# Seminar notes: designing a minibinder against a DUF4304 domain

How does a small protein hold a surface that is both greasy and strongly positive? This site sets arginines among tryptophans, a phenylalanine and aliphatic side chains. A binder must answer the charge without giving up nonpolar contact. The target is a DUF4304 domain-containing protein from Pseudonocardiaceae.

Target sequence: MKRADVDEVLREFDEVVRRAGFTGNRGNYRLVNGVHVKVLLDKFGWDPQLGWGFLLDVTDSSKKDDWGKVPPESRMQVIPYTLQKALGRNKLSELYADNPVLRSRLRSGWFAFDHADRLRALLATVLEPALTHVRAWSETELTGRV

The binder is an 83-residue minibinder of three helices.

Starting design: GRRAELERYERIAATLLRERYGVDPASVAPVPRGEINIRMLRDDLRALAEDEEDEDLSEAQRRAADRKIAQQVLGVVRRLLAQ

Predicted starting complex, target first:
Amino acid sequence: MKRADVDEVLREFDEVVRRAGFTGNRGNYRLVNGVHVKVLLDKFGWDPQLGWGFLLDVTDSSKKDDWGKVPPESRMQVIPYTLQKALGRNKLSELYADNPVLRSRLRSGWFAFDHADRLRALLATVLEPALTHVRAWSETELTGRV
Amino acid sequence: GRRAELERYERIAATLLRERYGVDPASVAPVPRGEINIRMLRDDLRALAEDEEDEDLSEAQRRAADRKIAQQVLGVVRRLLAQ
């Protein structure tokens, strides 16, 4: 699976991103309030059997300091644990019934995948809840940002 | 700094392979060329060290999966140390 294949699958979800109120593409999404979402994507290694992982790296760019840094309370990541309450434990585990290695990698804090069909199933399950979580987070004052 | 951190990661991964998984760490070659995400490396080591049970995997399945991940981590660390 090549990076271009991942980008093609991500493009299939552009409407989901737009309906959630975000602009952007290819894993770089924005809200008008200055919140940026980046799909951080990489391989677990060179071995295709070990697959890929992504997480959402979220920053509130409206809170940048004079050096362009965003403080920790204005950043968050959407990882498998972040969505556990919204999705229930079994929803994610069902996506990995055939691959115990990828399933175990979820504890590393990355949404794991090894091919396009698993990535599609994963995004179909987690992308909208993840973006909804980000939107809710962005609307919370100080104490709700975690 | 960075090299000392990677040497610590190598020791942890090698110890896990030998003592927990019964794999000779010397059998793990450095990974070939390619981009390597050190962030995922650190996250994998943390998860391996925590050694949490899985609600849906048997202990045998979980340990077999984690053994493969530990081999991967050691191979990546060895690649980075060779640079």

Binder helix 2 (from about residue 39), the loop after it and helix 3 (from about residue 59) cover most of the site. Acidic binder residues face target Arg89, Arg103 and Arg105, while binder Val31 and Pro32, in the loop before helix 2, rest against target Trp46. Structures and binding effects alike are computed, not measured: plausible, but still predictions. Each candidate is compared with the baseline, the best design so far, and it is worth guessing each result before reading on.

1. The first candidate carries D43T/A47L/E55A. In helix 2, Asp43 touches target Ser108 and hydrogen-bonds to Trp110, and Ala47 sits against Arg107; in the following loop, Glu55 forms a salt bridge with Arg89. The candidate is predicted to weaken binding, so the baseline stays. Its new contacts cannot be read with confidence. One likely cost is the negative charge that Ala55 no longer offers Arg89.

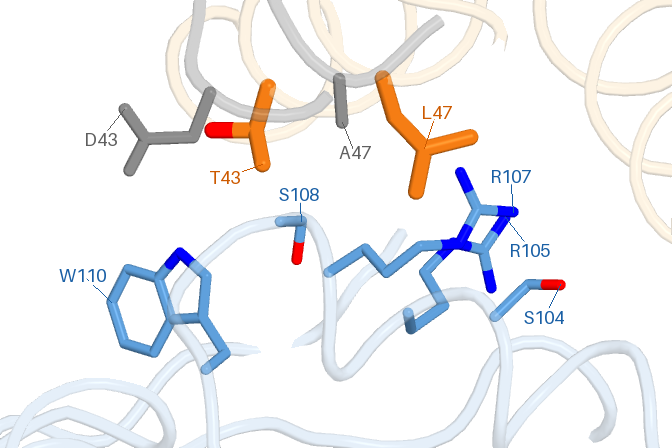
Close-up of A47L/D43T near target Arg105, Arg107, Ser108 and Trp110, with the old side chains gray, the new ones orange and the target's residues blue. Each close-up shows one of several predicted models, with close polar atoms joined by dashes; the discussion ignores those that don't recur across predictions.

2. Next comes D54M/E55V/L57V/Q72M. Loop residues Asp54 and Glu55 pair with target Arg103/Arg107 and Arg89, respectively; Leu57 covers Pro100 and Arg103; and Gln72, in helix 3, touches Leu50 and hydrogen-bonds to the backbone of Phe44. Together these substitutions are predicted to impair binding, and none is kept. Met54 and Val55 still touch arginines, but without salt bridges. Val57 loses Pro100, Met72 keeps only Leu50, and unchanged Asp56 loses its side-chain contacts with Ser93 and Arg103. The likely reason is that nonpolar side chains cannot replace charge beside arginine.

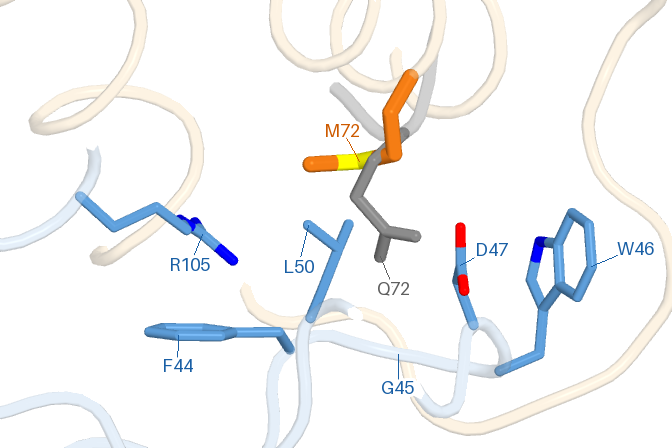
Close-up of Q72M near target Phe44, Trp46 and Leu50.

3. This candidate pairs D44R with L57Q. Asp44, in helix 2, bridges to target Arg105 and hydrogen-bonds to Ser108; Leu57 lies on Pro100 and Arg103. Binding is predicted to weaken greatly, and the baseline is unchanged. No reliable new pose emerges, but Arg44 would probably repel Arg105.

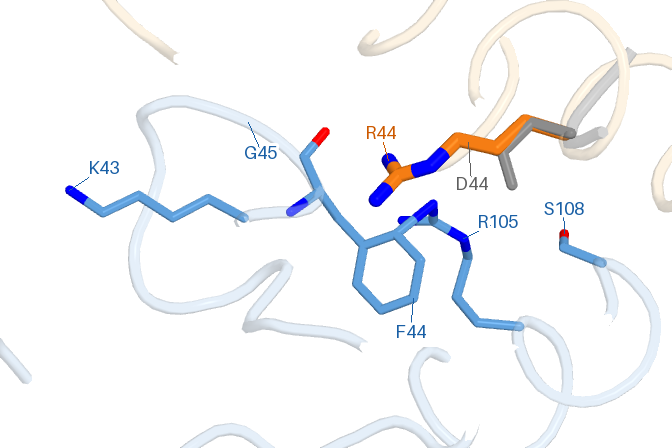
Close-up of D44R near target Phe44, Arg105 and Ser108, with the variant laid onto the earlier design's pose.

4. D43Y/E52K/D54E changes Asp43, with its Ser108 and Trp110 contacts, and two loop residues: Glu52, only marginally in contact with target Arg107, and Asp54, paired with Arg103 and Arg107. The set is predicted to impair binding and is dropped. The modelled contacts are too uncertain to interpret. Glu54 keeps its charge, whereas Lys52 brings a positive one towards Arg107, a plausible part of the loss.

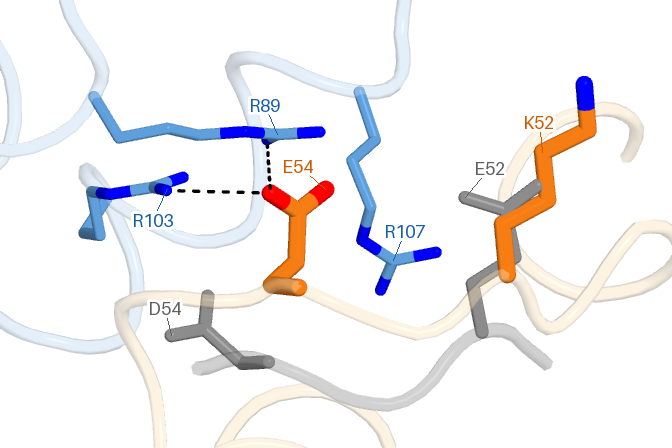
Close-up of D54E/E52K near target Arg89, Arg103 and Arg107.

5. M40Y/L57E starts from Met40, a helix 2 residue nestled among target Asp42, Lys43, Phe44 and Trp110, and from Leu57 on Pro100 and Arg103. The candidate is predicted to weaken binding severely, so both old residues remain. Its pose is unreliable. Glu57 would put a charge where Leu57 meets nonpolar Pro100, which may hurt, but the two effects cannot be separated.

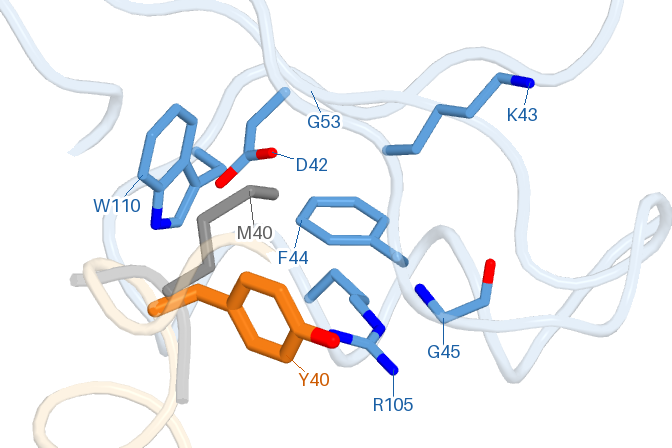
Close-up of M40Y near target Lys43, Phe44 and Trp110.

6. D44R returns, now with D66L. Asp44 still serves Arg105 and Ser108, while Asp66, in helix 3, hydrogen-bonds to target Ser104. A large loss of binding is predicted, and the baseline holds. The new contacts are unresolved. As D44R does badly with two different partners, a clash of like charges at Arg105 remains the simplest inference.

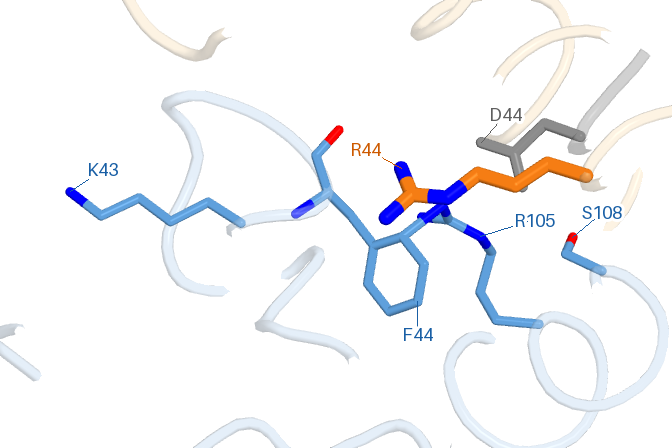
Close-up of D44R near target Phe44, Arg105 and Ser108, with the variant laid onto the earlier design's pose.

7. M40I/R62A/D66N touches three places: Met40 in its pocket of Asp42, Lys43, Phe44 and Trp110; Arg62, in helix 3, at the edge of contact with target Arg107; and Asp66 on Ser104. This combination is predicted to impair binding and is not adopted. Without a trustworthy pose, the contacts do not show which change is responsible. Ile40 is nonpolar like Met40, so greasiness alone does not rescue the set.

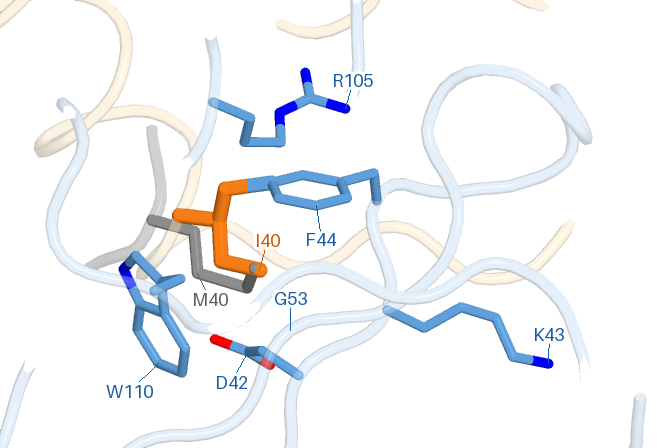
Close-up of M40I near target Asp42, Lys43, Phe44 and Trp110.

8. D44E/S58D lengthens the acid that faces target Arg105 and Ser108, and makes Ser58, which has no steady target contact, acidic. The pair is predicted to strengthen binding, and both substitutions join the baseline. Glu44 keeps the Arg105 salt bridge and adds contact with Phe44, though Asp54 loses its bridge to Arg107. Asp58 still touches nothing steadily. The longer acid probably helps by holding the charge pair while reaching more surface.

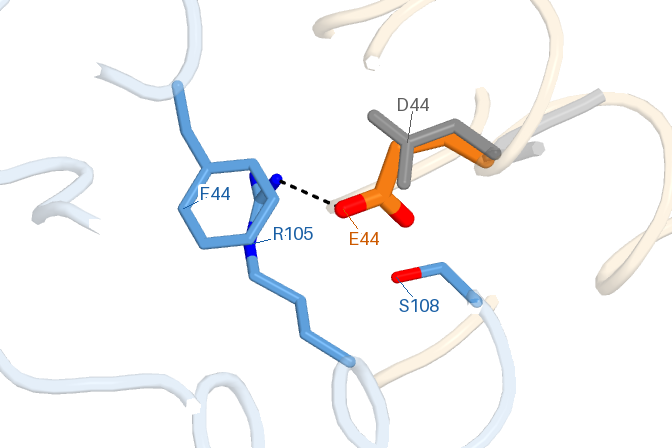
Close-up of D44E near target Phe44, Arg105 and Ser108.

9. M40F/R63E places an aromatic ring at Met40, which now also touches target Gly53, and reverses the charge of Arg63, a helix 3 residue without steady contact. Binding is predicted to weaken greatly, and neither change is kept. The new pose is not dependable. Suspicion falls on Phe40, whose rigid ring may fit less well than flexible methionine.

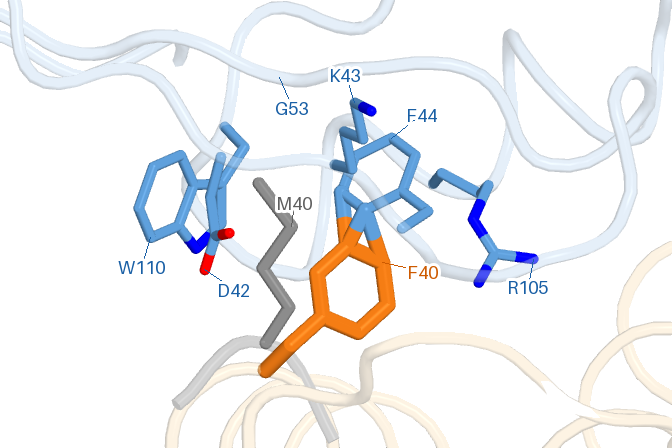
Close-up of M40F near target Asp42, Lys43, Phe44, Gly53 and Trp110.

10. G1S/Y9L/E35S changes Gly1 and Tyr9, both away from the target, and Glu35, a loop residue that forms a salt bridge with target Lys43. The trio is predicted to improve binding and is carried forward. Ser35 has no steady target contact, while unchanged Arg39 gains a hydrogen bond to Gln77. The lost salt bridge makes the gain surprising, and the contacts do not fully explain it.

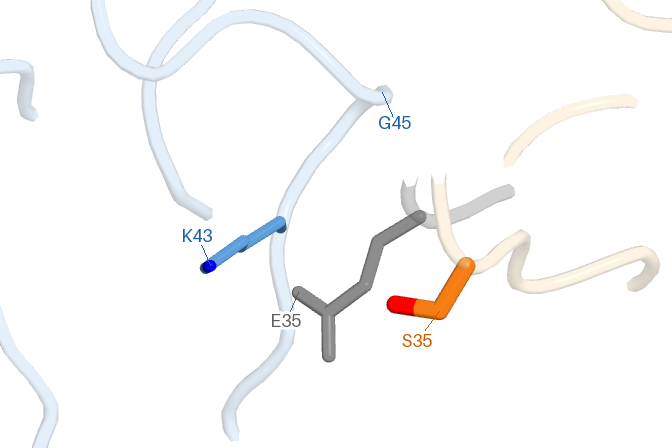
Close-up of E35S near target Lys43 and Gly45.

11. A49V/K68T alters Ala49, in helix 2 without steady contact, and Lys68, in helix 3 with a faint touch on target Val101. Together they are predicted to strengthen binding, and both enter the baseline. Thr68 now rests firmly against Val101, although Ala47 loses contact with Ser108. A smaller, uncharged side chain may suit this nonpolar neighbour better; what Val49 adds is unclear.

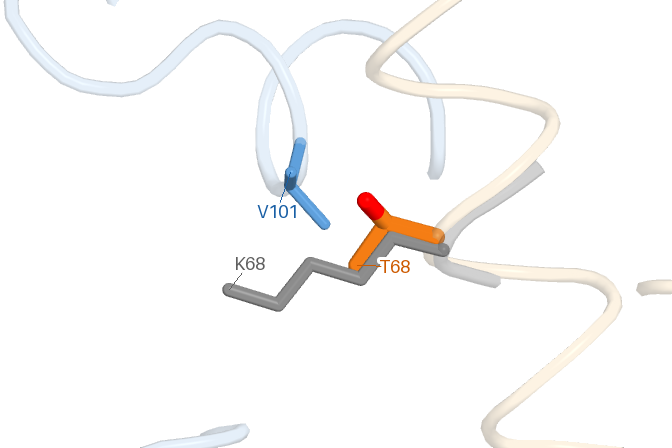
Close-up of K68T near target Val101.

12. R46H/I69Y replaces Arg46, which hydrogen-bonds from helix 2 to the backbone of target Ser108, and Ile69, which lies in helix 3 against Val101, Ser104 and Arg105. The candidate is predicted to impair binding severely and is set aside. His46 finds no steady partner. Tyr69 reaches Leu50 and Arg105 but gives up Val101 and Ser104, and binder Asn37, Asp43 and Asp56 also lose contacts. The likely reason is that local gains do not repay these losses.

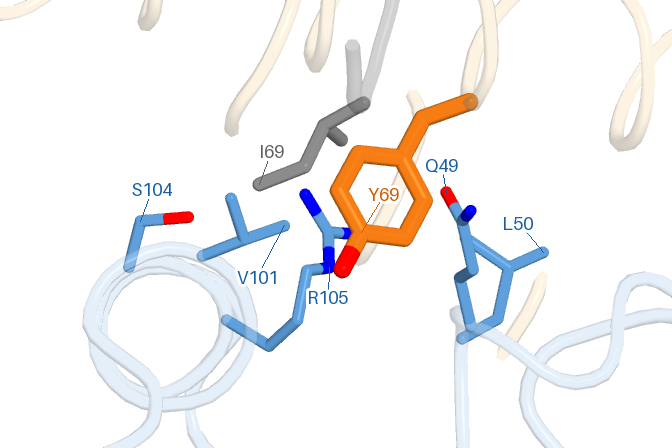
Close-up of I69Y near target Leu50, Val101, Ser104 and Arg105.

13. D43Y/I69N revisits Asp43, beside target Ser108 and Trp110, and Ile69, against Val101, Ser104 and Arg105. A large weakening of binding is predicted, leaving the baseline intact. The variant's contacts are uncertain. Asn69 is polar where Ile69 covers nonpolar Val101, a probable mismatch, though Tyr43 may share the blame.

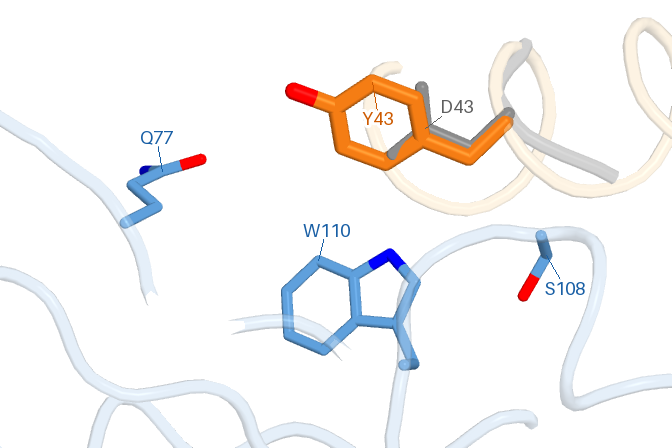
Close-up of D43Y near target Gln77, Ser108 and Trp110, with the variant laid onto the earlier design's pose.

14. G34Q/R39H/D43I/E55Q spans loop residue Gly34, which grazes target Trp46; Arg39, on Gln77 and Trp110; Asp43, on Ser108 and Trp110; and Glu55, paired with Arg89. The set is predicted to weaken binding strongly, so nothing is retained. No secure contacts replace the old ones. Gln55 stays polar but lacks the charge for a salt bridge, one likely contribution among four.

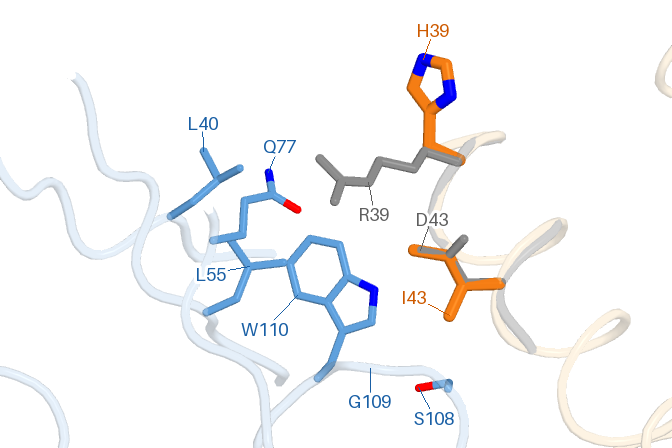
Close-up of R39H/D43I near target Gln77, Ser108 and Trp110, with the variant laid onto the earlier design's pose.

15. M40L/A47K/D51E/V76I changes Met40 in its familiar pocket; Ala47, which touches target Arg107 and hydrogen-bonds to it through its own backbone; Asp51, a loop residue at the fringe of Arg107; and Val76, in helix 3 against Trp46. Binding is predicted to be greatly impaired, and the baseline stands. The pose is again too unsure to read. Lys47 would bring positive charge to Arg107, a reasonable suspect but not an isolated one.

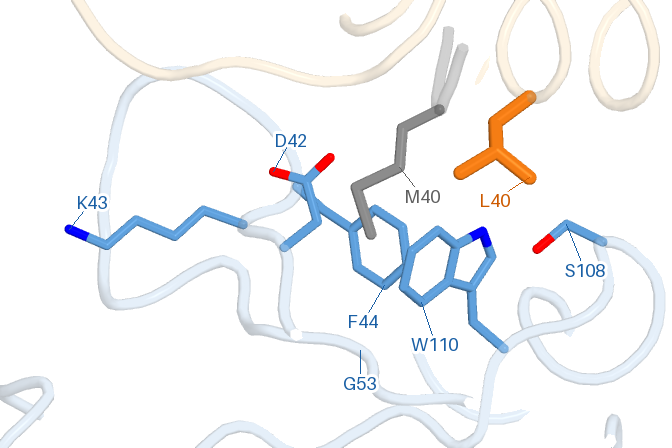
Close-up of M40L near target Asp42, Lys43, Phe44, Gly53 and Trp110.

16. E44P/A47K/D54P acts on Glu44, which bridges to target Arg105 and touches Phe44; on Ala47 at Arg107; and on Asp54, paired with Arg103. The candidate is predicted to weaken binding drastically and is rejected. New contacts remain undefined. All three substitutions make the binder less negative where it faces arginines, which probably underlies much of the loss.

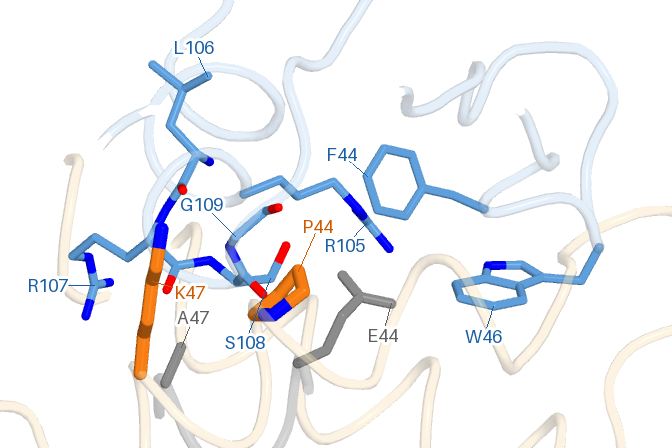
Close-up of E44P/A47K near target Phe44, Arg105, Arg107 and Ser108, with the variant laid onto the earlier design's pose.

17. A29P/Q61E/V76A/V77A combines loop residue Ala29 and helix 3 residue Val77, neither in steady contact, with Gln61, on target Pro100, and Val76, on Trp46. The group is predicted to improve binding, and all four substitutions are carried forward. Glu61 still touches Pro100, Ala76 leaves Trp46, Ala47 regains Ser108, and Met40 loses Gly53. These mixed contacts do not explain the improvement.

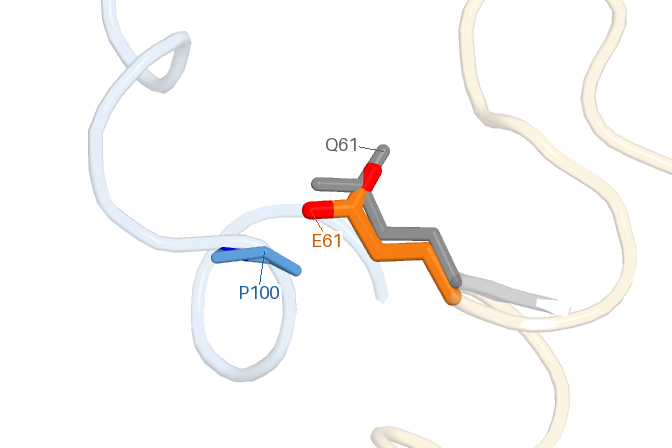
Close-up of Q61E near target Pro100.

18. I36F/D54N/D66E affects Ile36, a loop residue against target Trp46; Asp54, paired with Arg103; and Asp66, which hydrogen-bonds to Ser104 and bridges to Arg107. The candidate is predicted to impair binding severely, and the baseline remains. Its new contacts are not settled. Asn54 cannot form the salt bridge with Arg103, a likely cost, but the other two changes may matter as well.

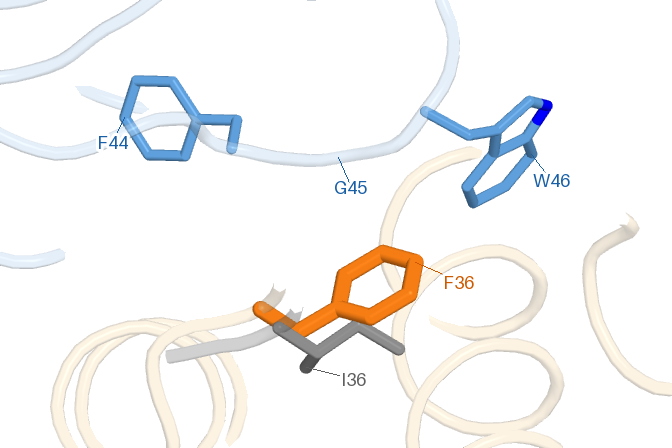
Close-up of I36F near target Phe44, Gly45 and Trp46.

19. M40Y/D43F/L57D/I69T changes Met40, among target Asp42, Lys43, Phe44 and Trp110; Asp43, on Ser108 and Trp110; Leu57, on Arg103; and Ile69, on Val101, Ser104 and Arg105. A very large loss of binding is predicted, and no substitution is adopted. The contacts cannot be assigned reliably. Thr69 offers less nonpolar surface to Val101, which may contribute.

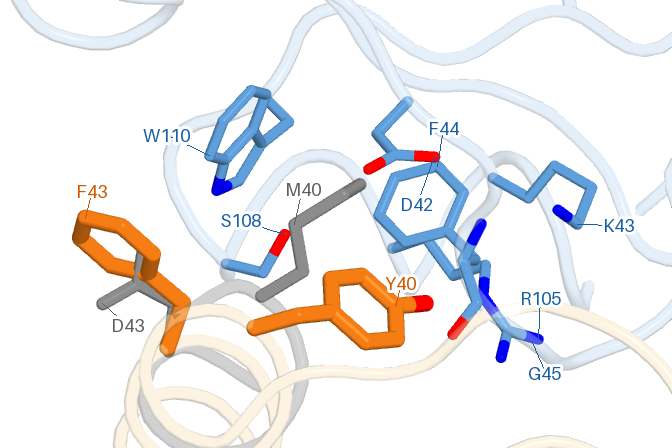
Close-up of M40Y/D43F near target Lys43, Phe44, Ser108 and Trp110, with the variant laid onto the earlier design's pose.

The best design overall is therefore the baseline set by candidate 17, which is predicted to bind far more strongly than the starting design.

Final design: SRRAELERLERIAATLLRERYGVDPASVPPVPRGSINIRMLRDELRALVEDEEDEDLDEAERRAADRTIAQQVLGAARRLLAQ

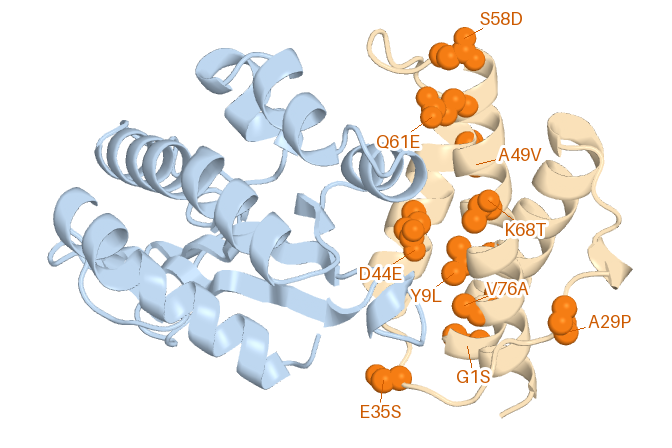
The whole final complex, with the target pale blue, the binder pale orange and the side chains that differ from the start shown as orange spheres.

What does this target want from a binder? The predictions favor acids facing its arginines: Glu44 for Arg105, Asp54 and Asp56 for Arg103, Glu55 for Arg89, and Asp66 for Arg107 and Ser104. Charge alone is not enough, since sets containing D54E or D66E also lose. Position 44 gives the clearest lesson: glutamate appears in a winning pair, while arginine fails in two different pairs.

The nonpolar side needs equal care. The predictions favor Met40 beside Phe44 and Trp110, Leu57 at Arg103, and Ile69 on Val101; every set that replaces one of them loses. Ile36 on Trp46 has a single unfavorable test, in company. Val31 and Pro32 also meet Trp46 but are never varied, and neither is Asp56. Small residues appear acceptable at 68 and 76, where threonine and alanine sit in winning sets.

Polar contacts complete the interface: Asp43 with Trp110, Arg39 with Gln77, Arg46 with the backbone of Ser108, and Gln72 near Leu50. Replacements there appear only in losing sets. The advice, then, is to avoid added positive charge near the arginines, bulk or charge at Ala47, and polar replacements at Ile69. Because every candidate combines substitutions, these remain leads to test one at a time.